Engineer: Our nanobody covers a patch of strands, loops and a little helix on YdaF, a putative ribosomal N-acetyltransferase from Actinomycetes.

The target sequence is: MDTLADGVVTLVRWRPDHRDVQVETVVGSLDHLAAWMPWAIDGYDQAKGDEFLARAAAQWESGEEYNYAIYSPDAELAGSCGLMRREDGWEIGYWLAKSQTGKGYVTRASALLVALAWRLGASQVLIKHDARNVRSGAVPERLGFARAGEEKAEGRLPSACSGVNVVWRLERAG

The starting binder is: DVQLQESGGGLVQAGGSLRLSCAASGSVDIMAIMGWWRQAPGKEREFVARINKLGQTYLADSVKGRFTISIDSAENTLALQMNRLKPEDTAVYYCFALRSLKYWGQGTQVTVSS

Modelled complex:
Amino acid sequence: MDTLADGVVTLVRWRPDHRDVQVETVVGSLDHLAAWMPWAIDGYDQAKGDEFLARAAAQWESGEEYNYAIYSPDAELAGSCGLMRREDGWEIGYWLAKSQTGKGYVTRASALLVALAWRLGASQVLIKHDARNVRSGAVPERLGFARAGEEKAEGRLPSACSGVNVVWRLERAG
Amino acid sequence: DVQLQESGGGLVQAGGSLRLSCAASGSVDIMAIMGWWRQAPGKEREFVARINKLGQTYLADSVKGRFTISIDSAENTLALQMNRLKPEDTAVYYCFALRSLKYWGQGTQVTVSS
Repeated sequence: MDTLADGVVTLVRWRPDHRDVQVETVVGSLDHLAAWMPWAIDGYDQAKGDEFLARAAAQWESGEEYNYAIYSPDAELAGSCGLMRREDGWEIGYWLAKSQTGKGYVTRASALLVALAWRLGASQVLIKHDARNVRSGAVPERLGFARAGEEKAEGRLPSACSGVNVVWRLERAG
Repeated sequence: DVQLQESGGGLVQAGGSLRLSCAASGSVDIMAIMGWWRQAPGKEREFVARINKLGQTYLADSVKGRFTISIDSAENTLALQMNRLKPEDTAVYYCFALRSLKYWGQGTQVTVSS
């Protein structure tokens, strides 16, 4: 479970020594990420990278979240994805470096995380995205999720976001 | 840390074959990805092939059908079988391994004469 793959993407458990490559990747795409992601609004540095990796390790051990680095077919760090525990199942979150978008990597990564959620005994998986983020919304649609409603976003609002999250749900067929 | 040592390079005639090997100082079982990149004179380093921890392979279009990548956990080595070599395959070939950091070998020269 430390490694998931579908022949194109390889998902690798985040480790503390990822810090430099993780920070470099976020910083190299910061304008792109800050427009959509609350955690990127105020910039990114080595301290924030260390905090993320320490939190990812602790959450992995407690079973609260399983966060993965996404690697492209040619072994470049493409982004991050994770499976986050919720009351009735799991939620998937993700981001990509700007240069790694449009290649189907998040759809593939999300499919692997759905399969992981089923192996963990979950009855449902959620994906949420801001209503203005149409590209992100195409991911659950391609994977056969059904729209399950909307909710108000909490916290600081990134510049591109509307503040309304679309909620998508996939239920285990059995 | 992992250290990588390539071997098997050399001079070969076009149409010939070579087998490159890469010995790892740490276990290859802990690497998420291992692979080969190459750099011809005056060019940027380019991807050749990789194998992931699940045994799945991916090869660059320029070598697909001619090269095969494999890993031998018992011998703790990565291999690149290169068949039907062309002068365009002349390059320094670098072994690469990834757990979280990228580790590179020192490279081995492959020269394909016409």

Analyst: All structures and binding effects here are predicted, not measured. Numbering runs sequentially along each chain, without an antibody scheme, and substitutions are always the binder's.

Engineer: In CDR2, N52 grazes target A5 and T10, while Q56 rests on target A5 and G7, hydrogen-bonding to the latter's backbone. CDR3's L101 grazes target D17. Does N52->D/Q56->S/L101->I improve binding?

Analyst: Yes, predicted binding improves, making this the current lead. D52 and S56 make only glancing contact, but I101 settles against target D17 and H18, and binder S100 gains backbone hydrogen bonds to target H18 and Y71. A better-seated CDR3 may outweigh packing lost elsewhere.

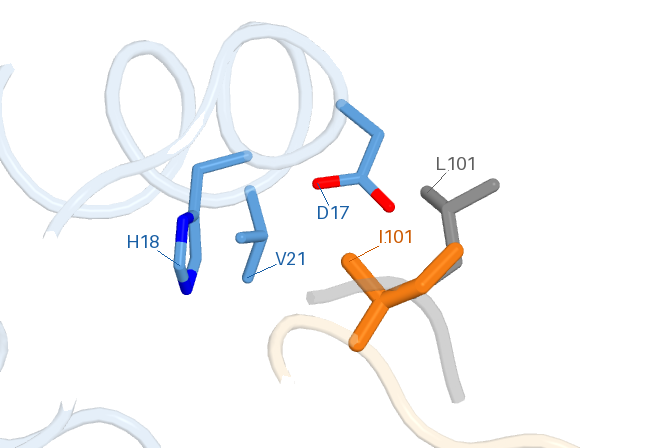
L101->I beside target D17, H18 and V21, with the old side chain gray, the new orange and target residues blue. Only one of the repeated predictions is pictured each time, with dashes for its possible hydrogen bonds; some don't hold up in repeat predictions, and the text doesn't count them.

Engineer: CDR1's I33 lies against target T10 and A75. Would I33->R/D52->H/I101->V, which also replaces two of those new residues, bind more poorly?

Analyst: Yes, far more poorly by prediction, with no reliable binding pose. Arginine may be too long and charged for that small, partly nonpolar patch.

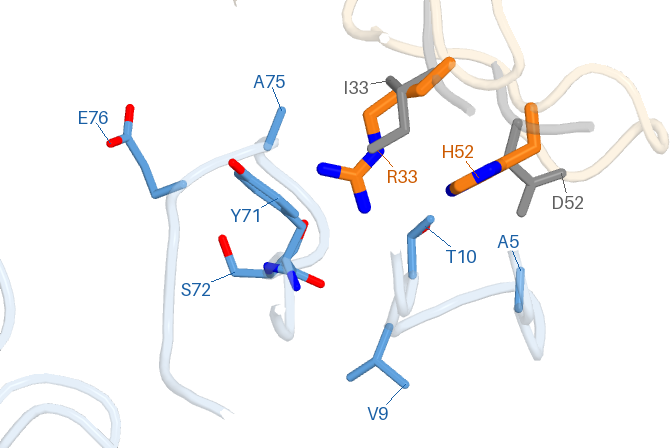
I33->R/D52->H overlaid on the earlier pose, near target A5, T10 and A75.

Engineer: Binder A32 skims target T3, T10 and V12, L54 meets target A5, and I101 covers target D17 and H18. Would I regret ordering A32->G/L54->V/I101->L?

Analyst: Probably; predicted binding drops sharply, and no convincing complex forms. Even conservative changes may spoil a close fit.

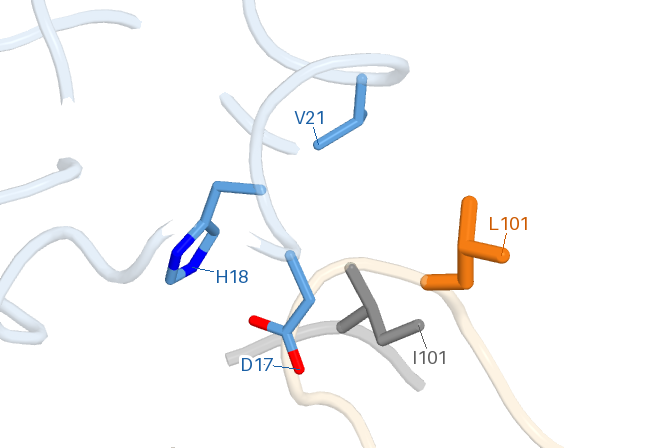
I101->L beside target D17, H18 and V21.

Engineer: CDR2's R50 hydrogen-bonds to the target backbone at G7, V8 and P73. Binder L54 and F96 touch target A5 and A75 respectively. Is R50->M/L54->I/F96->Y a stronger or weaker candidate?

Analyst: Much weaker, the prediction suggests, with its placement uncertain. Methionine cannot donate arginine's side-chain hydrogen bonds, which may contribute.

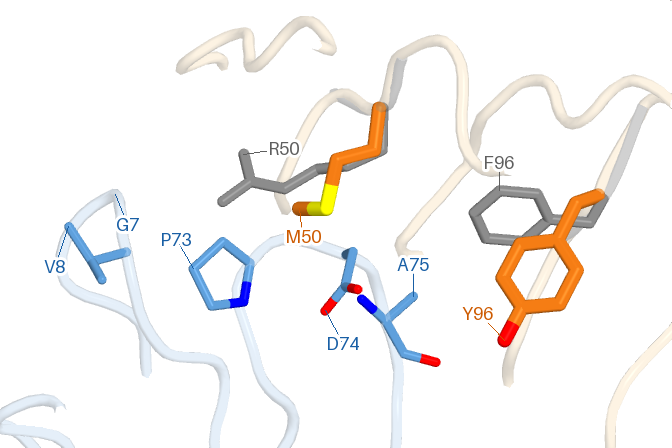
R50->M/F96->Y overlaid on the earlier pose, near target G7, V8, P73 and A75.

Engineer: Binder D52 grazes target A5 and G7, and L98 leans on target Y71. Binder S100 touches target R15 and hydrogen-bonds to D17, H18 and Y71. With D52->T/L98->T/S100->A, gain, loss or no real change?

Analyst: A large predicted loss. T52 reaches target T10, T98 merely brushes target A75, and A100 touches target D17 and H18 without hydrogen bonds. Binder R50 also loses two backbone bonds, so new packing apparently cannot replace the polar contacts.

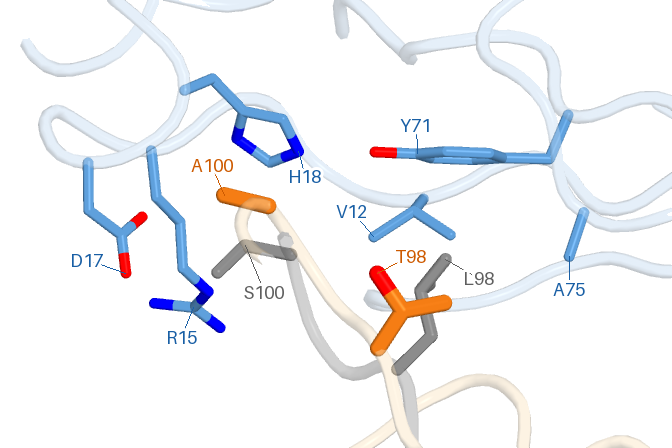
S100->A/L98->T among target D17, H18, Y71 and A75.

Engineer: Binder A32 skims the target strands, S56 grazes target G7, and Y58 rests on target P73. Does A32->T/S56->A/Y58->V improve on the current lead?

Analyst: No, computed binding declines steeply. The new residues touch target T3, G7 and P73 respectively, while binder I33 leaves target A75. These contacts hardly explain so large a drop.

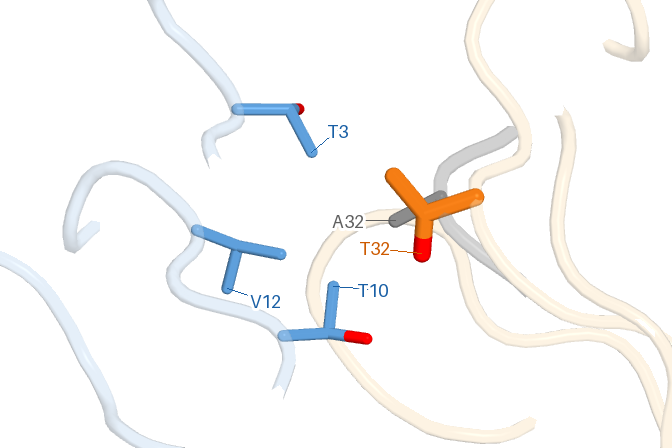
A32->T beside target T3, T10 and V12.

Engineer: Suppose R50->M/S56->I/Y58->V replaces the CDR2 residues facing target G7, V8 and P73. A poorer binder?

Analyst: Yes, a far poorer one is predicted, without a dependable pose. Three nonpolar side chains would probably leave the target's backbone carbonyls unpartnered.

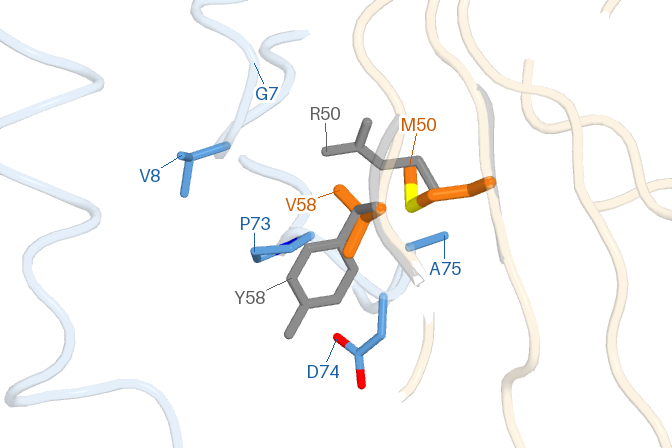
R50->M/Y58->V overlaid on the earlier pose, near target G7, V8 and P73.

Engineer: D52->E/L98->I/S100->P alters the light contact with target A5 and G7, the packing against Y71 and the bonds around D17. Would I regret it?

Analyst: Probably; expected binding is much worse, and the pose is unresolved. Proline lacks serine's hydroxyl and backbone NH, so it may undo CDR3's hydrogen bonding.

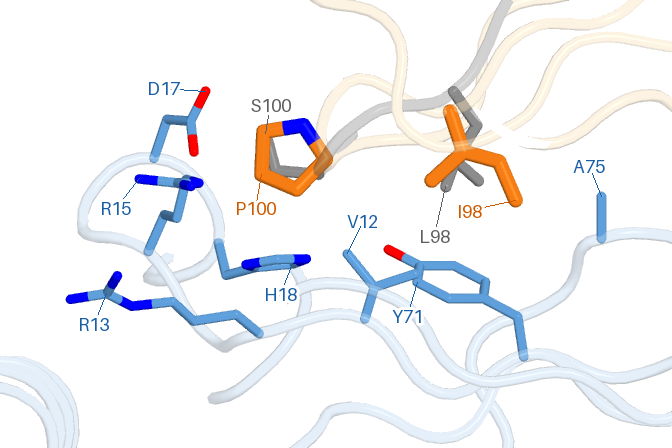
S100->P/L98->I among target R15, D17, H18 and Y71.

Engineer: R50->N/S100->H/I101->H changes the residues holding the target's loop backbone and its helix at D17 and H18. Stronger or weaker?

Analyst: Far weaker as modelled, with no trustworthy placement. Asparagine may fall short of the loops, and two histidines may crowd the helix.

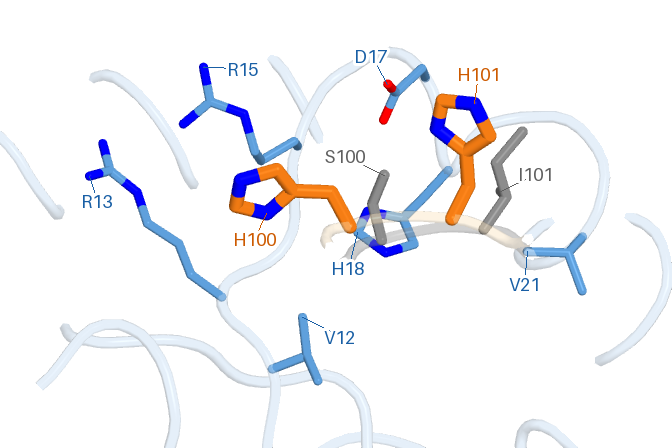
S100->H/I101->H beside target R15, D17 and H18.

Engineer: Binder I33 contacts target T10 and A75, Y58 covers target P73, and Y103 brushes target D17. Say we introduce I33->Y/Y58->E/Y103->W. Gain or loss?

Analyst: A heavy predicted loss, leaving no clear pose. Tyrosine could overfill position 33, and glutamate offers proline little nonpolar surface.

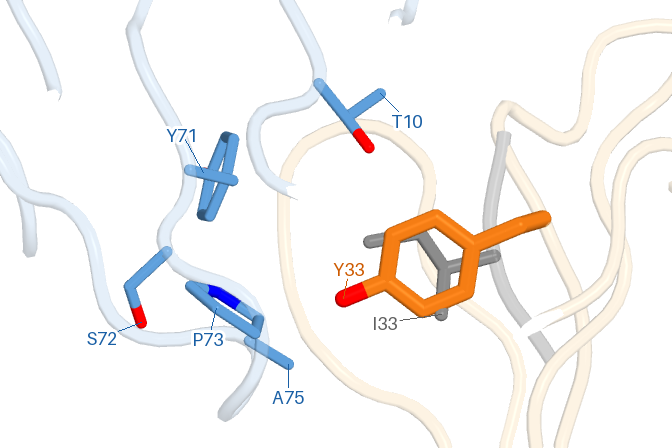
I33->Y near target T10, Y71 and A75.

Engineer: CDR3's K102 touches target A75, bonds to its backbone and forms a salt bridge with target E76. Binder I33 also meets that alanine, and R50 bridges the target loops. Does I33->G/R50->K/K102->I help?

Analyst: No, predicted binding falls greatly, and no arrangement is convincing. Glycine removes packing, isoleucine removes the charge, and lysine probably cannot reproduce arginine's spread of hydrogen bonds.

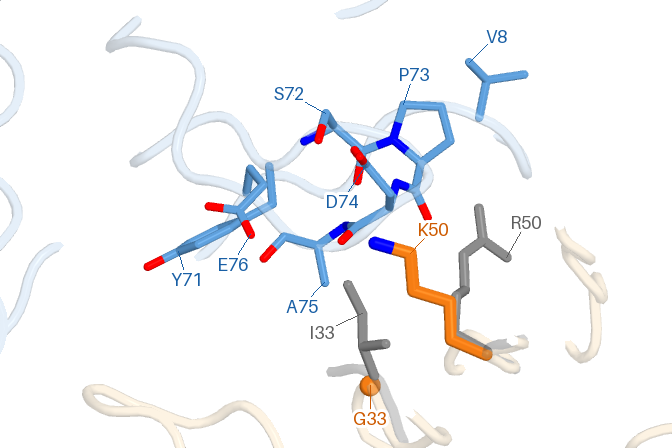
R50->K/I33->G overlaid on the earlier pose, near target V8, P73 and A75.

Engineer: Binder K53 touches target T3, F96 meets target A75, and R99 sits near the similarly positive target R15. Would K53->S/F96->H/R99->K bind more poorly?

Analyst: Yes, much more poorly by prediction, with no settled pose. Smaller, polar replacements may sacrifice packing, while lysine leaves the like charges in place.

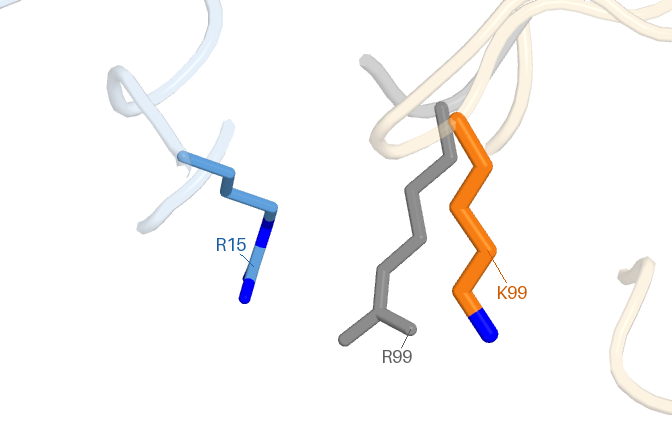
R99->K overlaid on the earlier pose, beside target R15.

Engineer: R50->L/L54->G/S100->P replaces the partners of the target's loop backbone, A5 and D17. Is that an order I'd regret?

Analyst: Probably; modelled binding is far worse and the docking uncertain. Both hydrogen-bonding centres are likely disrupted together.

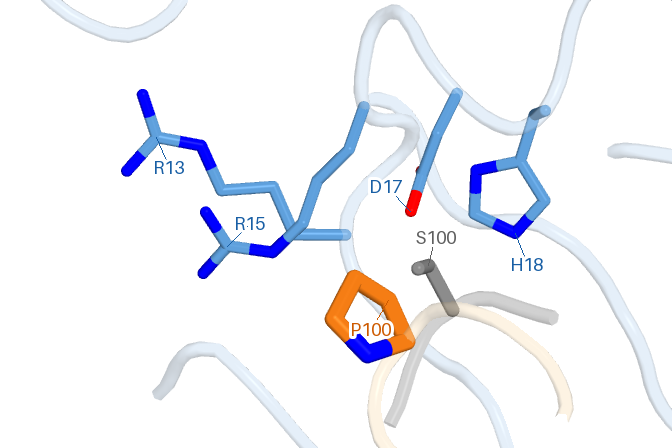
S100->P overlaid on the earlier pose, near target R15, D17 and H18.

Engineer: Binder Y58 covers target P73, I101 meets target D17 and H18, and Y103 grazes that aspartate. Is Y58->A/I101->L/Y103->I stronger or weaker?

Analyst: Much weaker in the prediction. L101 touches target D17 and V21, but A58 and I103 make no lasting contact, and binder L54 leaves target A5. Reduced CDR2 packing is a plausible cause.

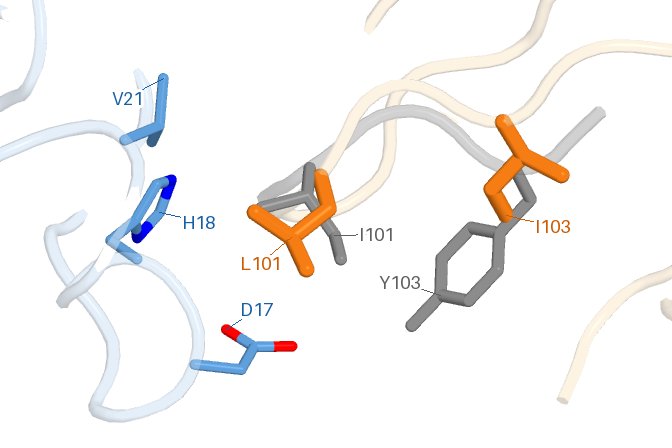
I101->L/Y103->I near target D17, H18 and V21.

Engineer: CDR1's I30 has no lasting target contact. Binder D52 grazes target A5 and G7, and S56 grazes that glycine. With I30->E/D52->N/S56->N, gain, loss or neither?

Analyst: A predicted gain, and this becomes the current lead. The restored N52 hydrogen-bonds to target T10, N56 lies against target D6 and G7, and E30 still has no steady partner. Binder A32, I33 and W37 gain packing against target V12, Y71 and D74 respectively, although S100 and K102 lose bonds involving backbone. Neutral amides may suit the loop carrying the acidic target D6, but no substitution is isolated.

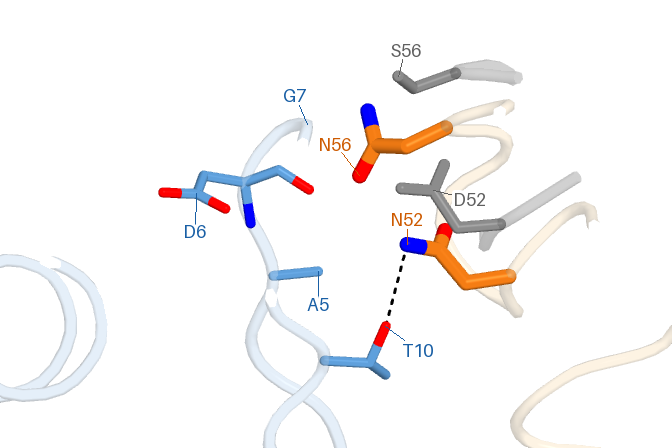
D52->N/S56->N beside target A5, D6, G7 and T10.

Engineer: Binder N52 now bonds to target T10, L54 covers target L4 and A5, and L98 meets target Y71. Does N52->P/L54->V/L98->I improve binding?

Analyst: No, expected binding declines sharply. I98 touches target Y71 and A75, but P52 loses contact and V54 only skims target A5. Binder I33 and F47 also lose packing, which together apparently outweighs CDR3's regained hydrogen bonds.

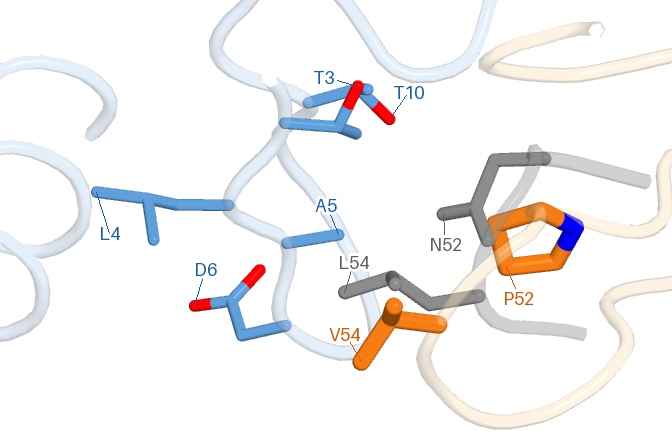
L54->V/N52->P near target L4, A5 and T10.

Engineer: Binder R50 bonds to the backbone of target V8 and P73, N52 holds target T10, and F96 meets target A75. Would R50->G/N52->T/F96->Y be poorer?

Analyst: Yes, far poorer as computed. G50 loses contact, T52 rests on target A5, and Y96 stays against target A75. The missing CDR2 hydrogen bonds seem the likeliest explanation.

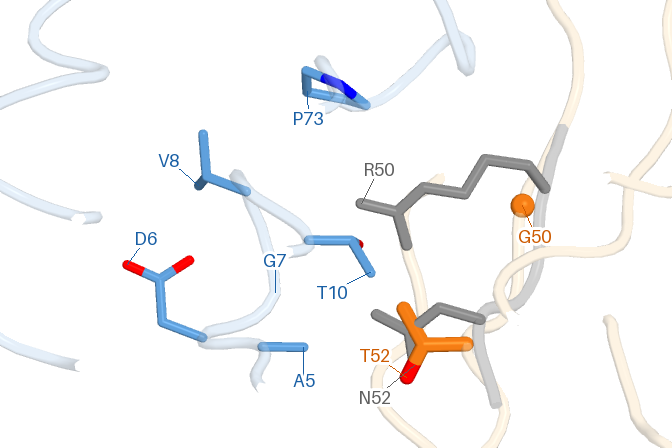
N52->T/R50->G near target A5, V8, T10 and P73.

Engineer: Which design is best overall?

Analyst: The one carrying I30->E/Q56->N/L101->I relative to the start. Its predicted binding is far better, and its modelled interface is confident.

Its sequence is: DVQLQESGGGLVQAGGSLRLSCAASGSVDEMAIMGWWRQAPGKEREFVARINKLGNTYLADSVKGRFTISIDSAENTLALQMNRLKPEDTAVYYCFALRSIKYWGQGTQVTVSS

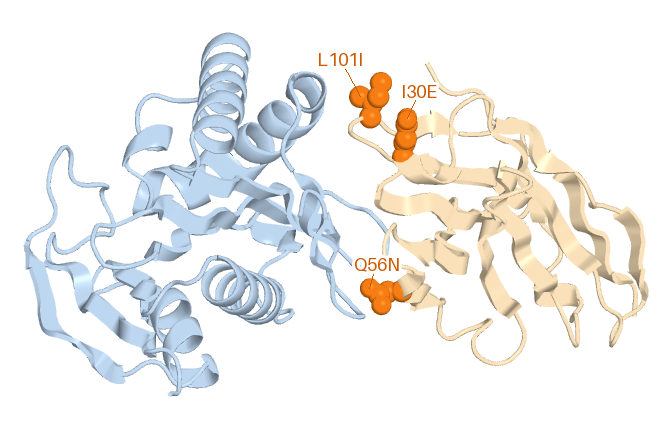
The final complex, with the target pale blue, the binder pale orange and side chains that differ from the start as orange spheres.

Engineer: What does this target want from a binder?

Analyst: The predictions favor hydrogen bonds surrounded by closely fitted packing. In CDR2, that means arginine at 50 for the backbone of target V8 and P73, and asparagines at 52 and 56 for target T10, D6 and G7. In CDR3, they favor serine at 100 and isoleucine at 101 by the target helix, with lysine at 102 opposite target E76.

Binder I33, L54, Y58, F96 and L98 supply nonpolar or aromatic surfaces for target A5, Y71, P73 and A75, while framework W37 and F47 meet target D74.

The predictions argue against replacing binder R50 or S100, shrinking L54 or Y58, or greatly changing the size of I33. Every mutant combines substitutions, so these preferences remain inferences.